Target, an SRPBCC domain-containing protein from Planctomycetaceae: MNQGVNMPDKQMIDIRGAQCELSVTIEASRQRVWRALNDQLSSWWLPVFHMLGPDSIVTLEPWAGGRLYEKCGNDELLWYTVLAVTPEKSLSMVGYCTPDFGGPMTTMLVAKLSSSGEFTTLSITDAMYDHVTDAQVESLKAGWTLLFTDGLKASLEGGTN

Starting design, a 63-residue minibinder: EKKMLSSKDMREVVEEYYKEARETGNPGNPFFKAERLAEIAEDYGFDKEEVTKVWWEIKKEYR

In silico complex, binder last:
Amino acid sequence: MNQGVNMPDKQMIDIRGAQCELSVTIEASRQRVWRALNDQLSSWWLPVFHMLGPDSIVTLEPWAGGRLYEKCGNDELLWYTVLAVTPEKSLSMVGYCTPDFGGPMTTMLVAKLSSSGEFTTLSITDAMYDHVTDAQVESLKAGWTLLFTDGLKASLEGGTN
Amino acid sequence: EKKMLSSKDMREVVEEYYKEARETGNPGNPFFKAERLAEIAEDYGFDKEEVTKVWWEIKKEYR
Repeated sequence: MNQGVNMPDKQMIDIRGAQCELSVTIEASRQRVWRALNDQLSSWWLPVFHMLGPDSIVTLEPWAGGRLYEKCGNDELLWYTVLAVTPEKSLSMVGYCTPDFGGPMTTMLVAKLSSSGEFTTLSITDAMYDHVTDAQVESLKAGWTLLFTDGLKASLEGGTN
Repeated sequence: EKKMLSSKDMREVVEEYYKEARETGNPGNPFFKAERLAEIAEDYGFDKEEVTKVWWEIKKEYR
């Protein structure tokens, strides 16, 4: 009797949508914050957030269709594709995570700047869907908060330019 | 100042995490990595930047 190879059972995975929000208030002008976000990422991008190596360069191309990407030698990683930019005001980006990066997942990140006196507030909305768990949402919020406080905020408030 | 805080050294602890993360497909996810390495540093009294450097050395060896 010939035992043929059975087709694998179809494995269905529930998908979800989620959103997290955070903000960081920085004692710097909106122009300084914008420049740090767009021109100076590698100066404040925390070591733990370098995916390709400690000497990688993280670059933002601040125009529609541009990239937020990391490069180390011949290795490259696309963090986000830029969807919209309003200089000194807002940046919208979309990113994709494959399973080996905690996906499959699509994330849509909107960063907005607002000023009040000598302070700028950076507001982040990170919306995500597909393979999204509560732990991933918490990790994304905690990670962005860490990066923008210990990285960006600390750099702008403690450093010289 | 750092103390010797456990029967395991930093390399052993970080490598255990790296191997587990590699089996689950998440060794390079920066958000999980950042949180997990911070937990390791706190639990064992290691310096967070040193833990991160050890992670990079381990990753390089497994590549």

The site on the target takes in the stretch from Pro47 to Pro54, the strand residue Trp79, the segment from Pro99 to Gly102, and helical residues between Ala135 and Asp150. Every structure and outcome here is computed, and no binding has been measured. The starting design, which has no reliably predicted pose on the target, is the first running best.

## Design 1: positions 30 and 37

The variant with proline 30 to aspartate and leucine 37 to isoleucine is predicted to bind the target worse. Both mutations lie in the binder's second helix, adding a charge and a β-branched side chain. The pose remains uncertain and their effects cannot be separated. Neither is kept.

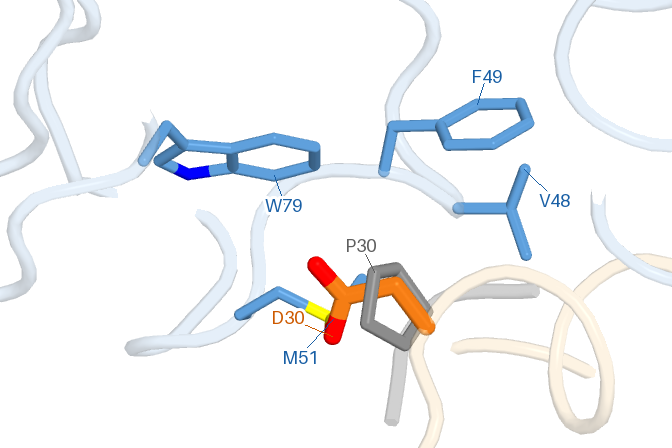
Proline 30 to aspartate near target Val48, Phe49, Met51 and Trp79, with the old side chain gray, the new one orange and target residues blue. Each close-up shows one of several predicted models, with close polar atoms joined by dashes; the discussion ignores those that don't recur across predictions.

## Design 2: position 32

With phenylalanine 32 to valine, predicted binding stays about where it was. The smaller side chain, in the second helix, finds no consistent contact with the target. Phe32 stays.

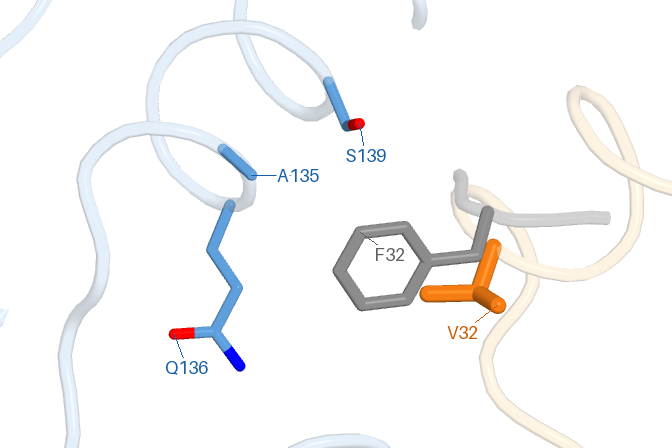
Phenylalanine 32 to valine, with target Ala135, Gln136 and Ser139.

## Design 3: positions 31 and 34

The computed effect of phenylalanine 31 to methionine together with alanine 34 to methionine is a reduction in binding. Flexible chains replace a ring and a methyl group in the second helix, but there is no dependable pose to explain the loss. Both are dropped.

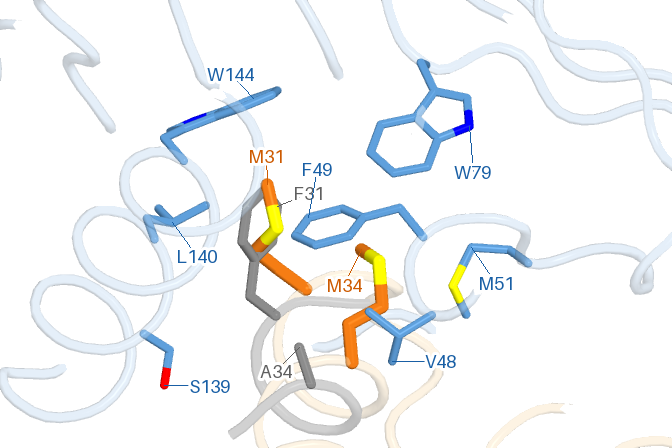
Phenylalanine 31 and alanine 34 to methionine, with target Val48, Phe49, Met51, Trp79, Ser139, Leu140 and Trp144.

## Design 4: position 28

The glycine 28 to asparagine variant is expected to associate about as readily as the running best. In the loop before the second helix, Asn28 hydrogen-bonds to the backbone of target Asp100 and rests against Phe101. These contacts bring no clear advantage, and the starting design stands.

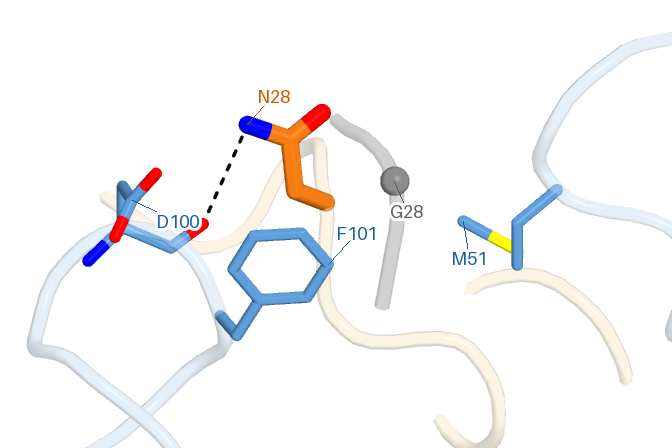
Glycine 28 to asparagine, with target Met51, Asp100 and Phe101.

## Design 5: positions 29 and 31

With asparagine 29 to threonine and phenylalanine 31 to serine, modelled recognition of the target is poorer. The binder trades a loop amide and a helical aromatic ring for small hydroxyl-bearing groups. The pose is still unresolved, and either mutation could be responsible. Neither is retained.

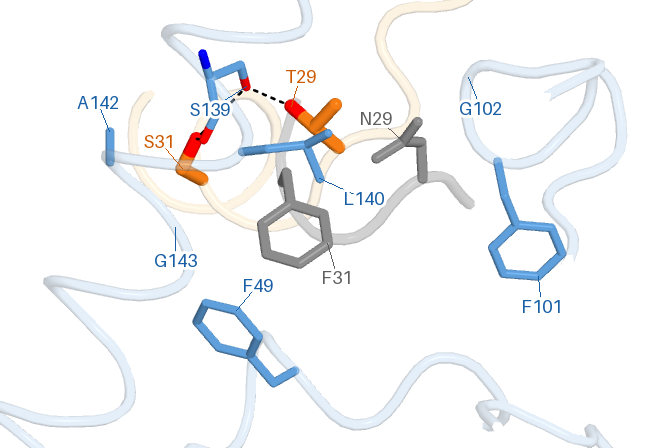
Asparagine 29 to threonine and phenylalanine 31 to serine, with target Phe49, Phe101, Gly102, Ser139, Leu140, Ala142 and Gly143.

## Design 6: position 34

Carrying alanine 34 to valine, the binder forms a predicted interaction that roughly matches that of the running best. Val34 lies against target Val48 and Phe49, a nonpolar pairing that seems tolerated without adding much. Alanine remains.

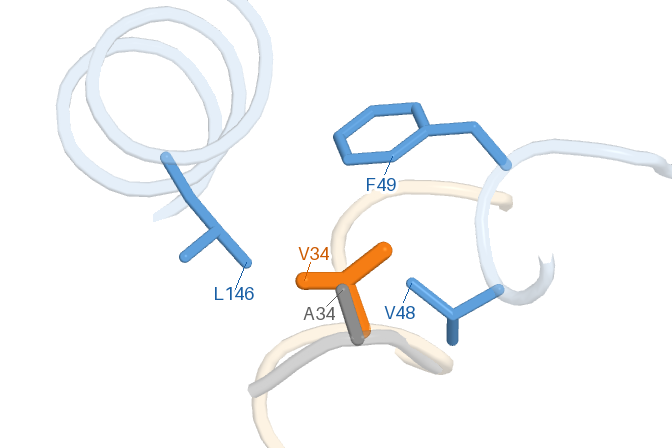
Alanine 34 to valine, with target Val48, Phe49 and Leu146.

## Design 7: positions 20 and 56

The variant with glutamate 20 to arginine and tryptophan 56 to phenylalanine is predicted to bind better. Arg20, in the first helix, makes no lasting contact with the target. Phe56, in the third, lies along target His50, Met51, Leu52, Gly53 and Pro54. The smaller ring may suit this loop, but the charge reversal could also help indirectly, so the credit cannot be assigned. The pair becomes part of the new running best.

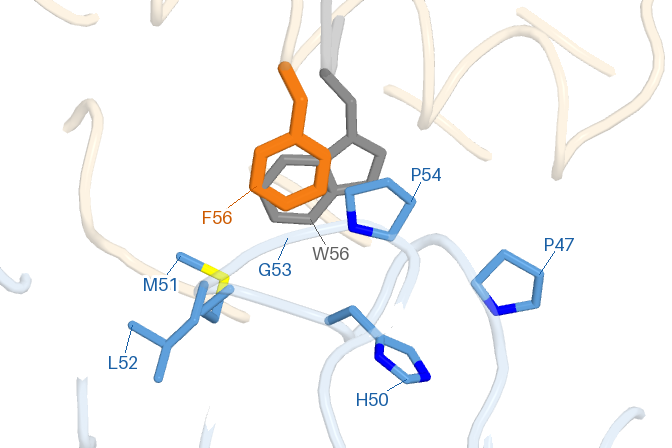
Tryptophan 56 to phenylalanine, with target Pro47 and His50 through Pro54.

## Design 8: position 35

When glutamate 35 changes to alanine, predicted binding gets worse. From the second helix, Glu35 touches target Ser139 and hydrogen-bonds to it. Alanine still touches the serine, but its methyl group cannot accept a hydrogen bond, which probably explains the loss. Glu35 is kept.

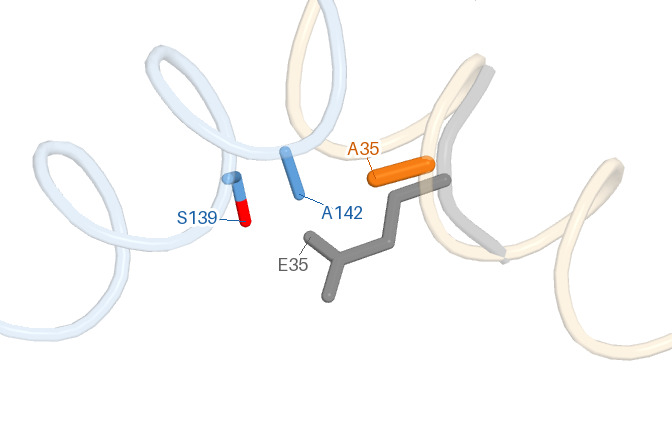
Glutamate 35 to alanine, with target Ser139 and Ala142.

## Design 9: position 26

The computed effect of asparagine 26 to glutamine, judged against the running best, is an improvement. The loop asparagine only grazes target Gly102, and the longer glutamine brushes Gln136 as well. Elsewhere, the backbone of binder Phe31 gains a hydrogen bond to target Ser139, so the benefit may come from a small adjustment in seating. Gln26 is carried forward.

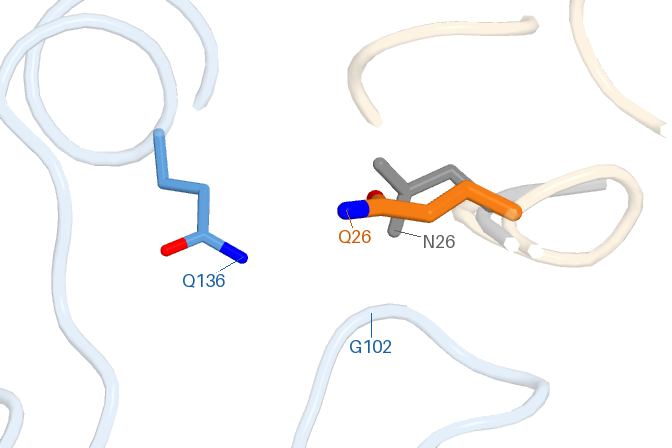
Asparagine 26 to glutamine, with target Gly102 and Gln136.

## Design 10: position 28

Tried in this new background, glycine 28 to asparagine gives a variant expected to associate more readily than the running best. Asparagine keeps glycine's backbone hydrogen bond with target Asp100, adds another hydrogen bond to that residue and leans on Phe101.

Its neighbors in the binder settle too. Gln26 rests on target Gly102, Pro27 meets Asp100, and Asn29 forms a backbone hydrogen bond with Asp100, although binder Pro30 loses target Phe101. The mutation was neutral in design 4, which suggests that it pays only once the rest of the binder is suitably placed. Asn28 joins the running best.

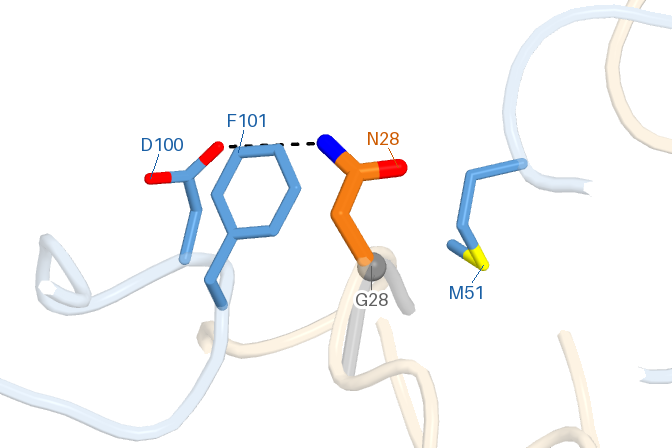
Glycine 28 to asparagine, with target Met51, Asp100 and Phe101.

## Design 11: position 29

In the asparagine 29 to serine variant, modelled recognition is far poorer. Asn29 shares a backbone hydrogen bond with target Asp100 and lies against Phe101 and Gly102, whereas serine merely skims Met51 and Phe101. Binder Gln26 and Pro27 also lose their packing, and Asn28 loses a hydrogen bond to target Asp100. Asn29 appears to organize the whole loop, and it stays.

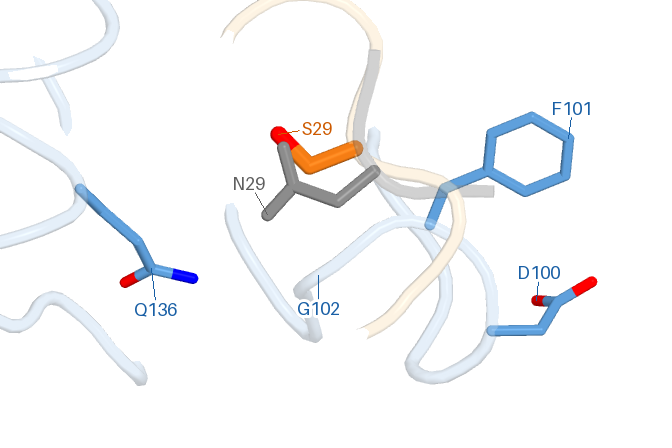
Asparagine 29 to serine, with target Asp100, Phe101, Gly102 and Gln136.

## Design 12: position 25

Carrying glycine 25 to serine, the binder forms a predicted interaction far weaker than that of the running best. Gly25 only just reaches target Pro99 and Asp100, and serine makes no stable contact. So small a change in contacts does not explain the loss. The loop may need a backbone conformation that glycine adopts more easily. The mutation is discarded.

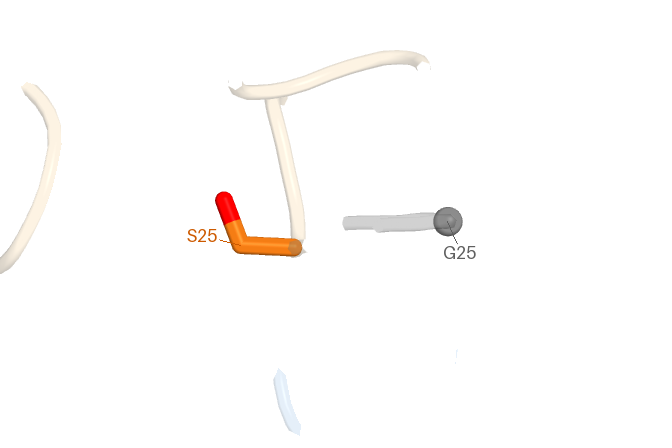
Glycine 25 to serine, with the old binder laid onto the new pose and no target residue close enough to draw.

## Design 13: position 34

The alanine 34 to tryptophan variant is predicted to bind far worse. Tryptophan keeps alanine's contacts with target Val48 and Phe49, reaches Ala142, Gly143 and Leu146, and both touches and hydrogen-bonds to Ser139. Binder Pro30 and Phe31 gain contacts too.

However, binder Gln26 and Pro27 lose their packing, and Asn28 loses its backbone hydrogen bond with target Asp100. The bulky ring probably shifts the binder at the loop's expense, whereas the more modest valine was tolerated in the starting design. Ala34 is retained.

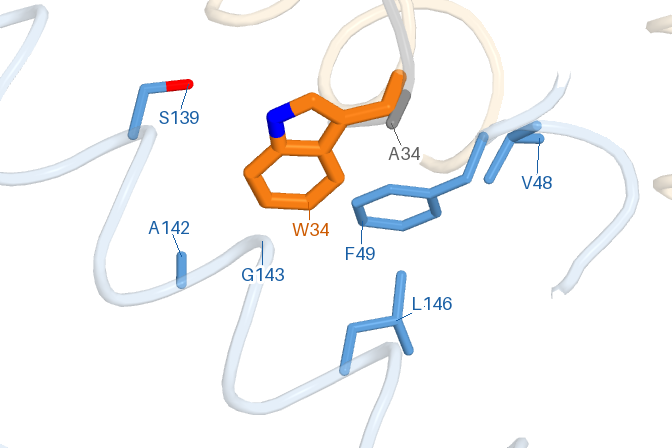
Alanine 34 to tryptophan, with target Val48, Phe49, Ser139, Ala142, Gly143 and Leu146.

## Design 14: position 30

With proline 30 to valine, predicted binding gets better. At the start of the second helix, proline sits against target Met51 and Trp79. Valine keeps both and adds Phe49, while binder Phe31 gives up its contact with Trp79. A branched nonpolar side chain seems to fit this hydrophobic patch better, consistent with the poor showing of the pair that included aspartate here. Val30 enters the running best.

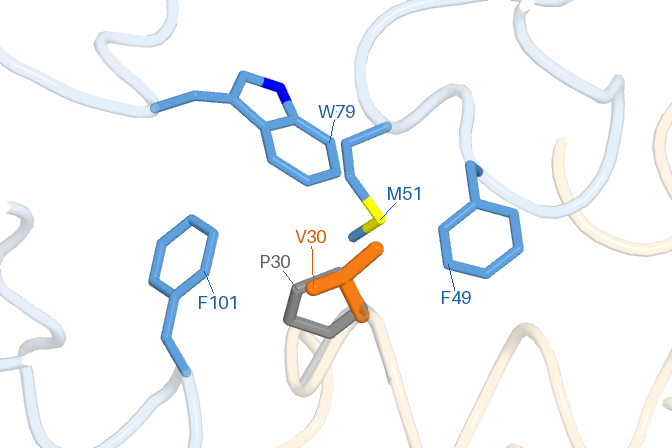
Proline 30 to valine, with target Phe49, Met51, Trp79 and Phe101.

## Design 15: position 37

The computed effect of leucine 37 to phenylalanine is a large reduction in binding. Either side chain meets target Val48 from the second helix. With the ring in place, binder Asn29 and Lys33 gain contacts, but binder Phe32 loses target Ala135 and binder Lys48 loses target Val48. A change of shape may disturb the helix's seating, though the contacts leave the size of the loss unexplained. Leu37 stays.

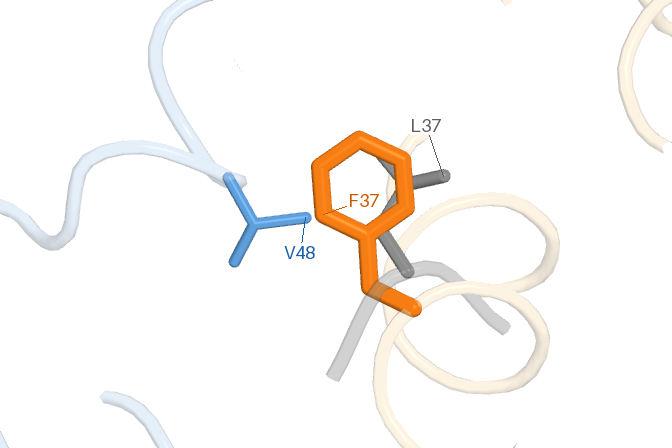
Leucine 37 to phenylalanine, with target Val48.

## Design 16: position 31

The phenylalanine 31 to arginine variant is expected to associate far less readily than the running best. Phe31 nestles among target Phe49, Ser139, Leu140, Gly143 and Trp144, with its backbone hydrogen-bonded to Ser139. With arginine, no reliable pose remains. This largely nonpolar pocket probably needs the ring and accommodates a charge poorly. The earlier pairs with methionine or serine here also fared worse. Phe31 is kept.

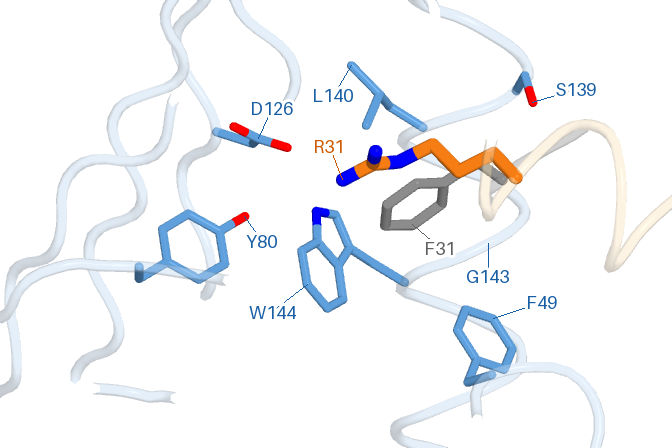
Phenylalanine 31 to arginine, with target Phe49, Tyr80, Asp126, Ser139, Leu140, Gly143 and Trp144.

## What the target asks of a binder

The best design overall is design 14, which carries Arg20, Gln26, Asn28, Val30 and Phe56. It has a confidently modelled interface and is predicted to bind far better than the start.

Final sequence: EKKMLSSKDMREVVEEYYKRARETGQPNNVFFKAERLAEIAEDYGFDKEEVTKVWFEIKKEYR

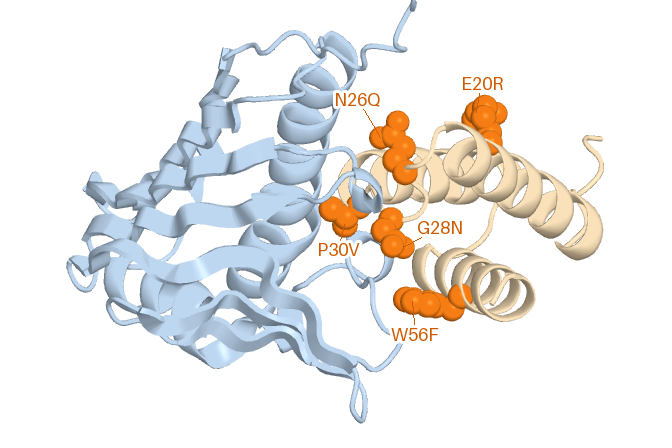
The final complex, with the target pale blue, the binder pale orange and side chains that differ from the start as orange spheres.

The predictions favor a hydrophobic core on the binder's second helix. Phe31 fills the pocket by target Phe49, Leu140 and Trp144, and Val30 covers target Phe49, Met51 and Trp79. A small residue at 34 and leucine at 37 meet target Val48, while Glu35 supplies a hydrogen-bond acceptor for target Ser139.

In the preceding loop, they favor glycine at 25 and the amide side chains of Gln26, Asn28 and Asn29, which set the loop against target Asp100, Phe101 and Gly102. On the third helix, Phe56 follows the target from His50 to Pro54, although its benefit was seen only together with Arg20.

The predictions argue against a charge in place of Phe31, large rings at 34 or 37, serine at 25 or 29, and removing the carboxylate at 35. Extra contacts appear to be of little use if they pull the binder's loop away from target Asp100.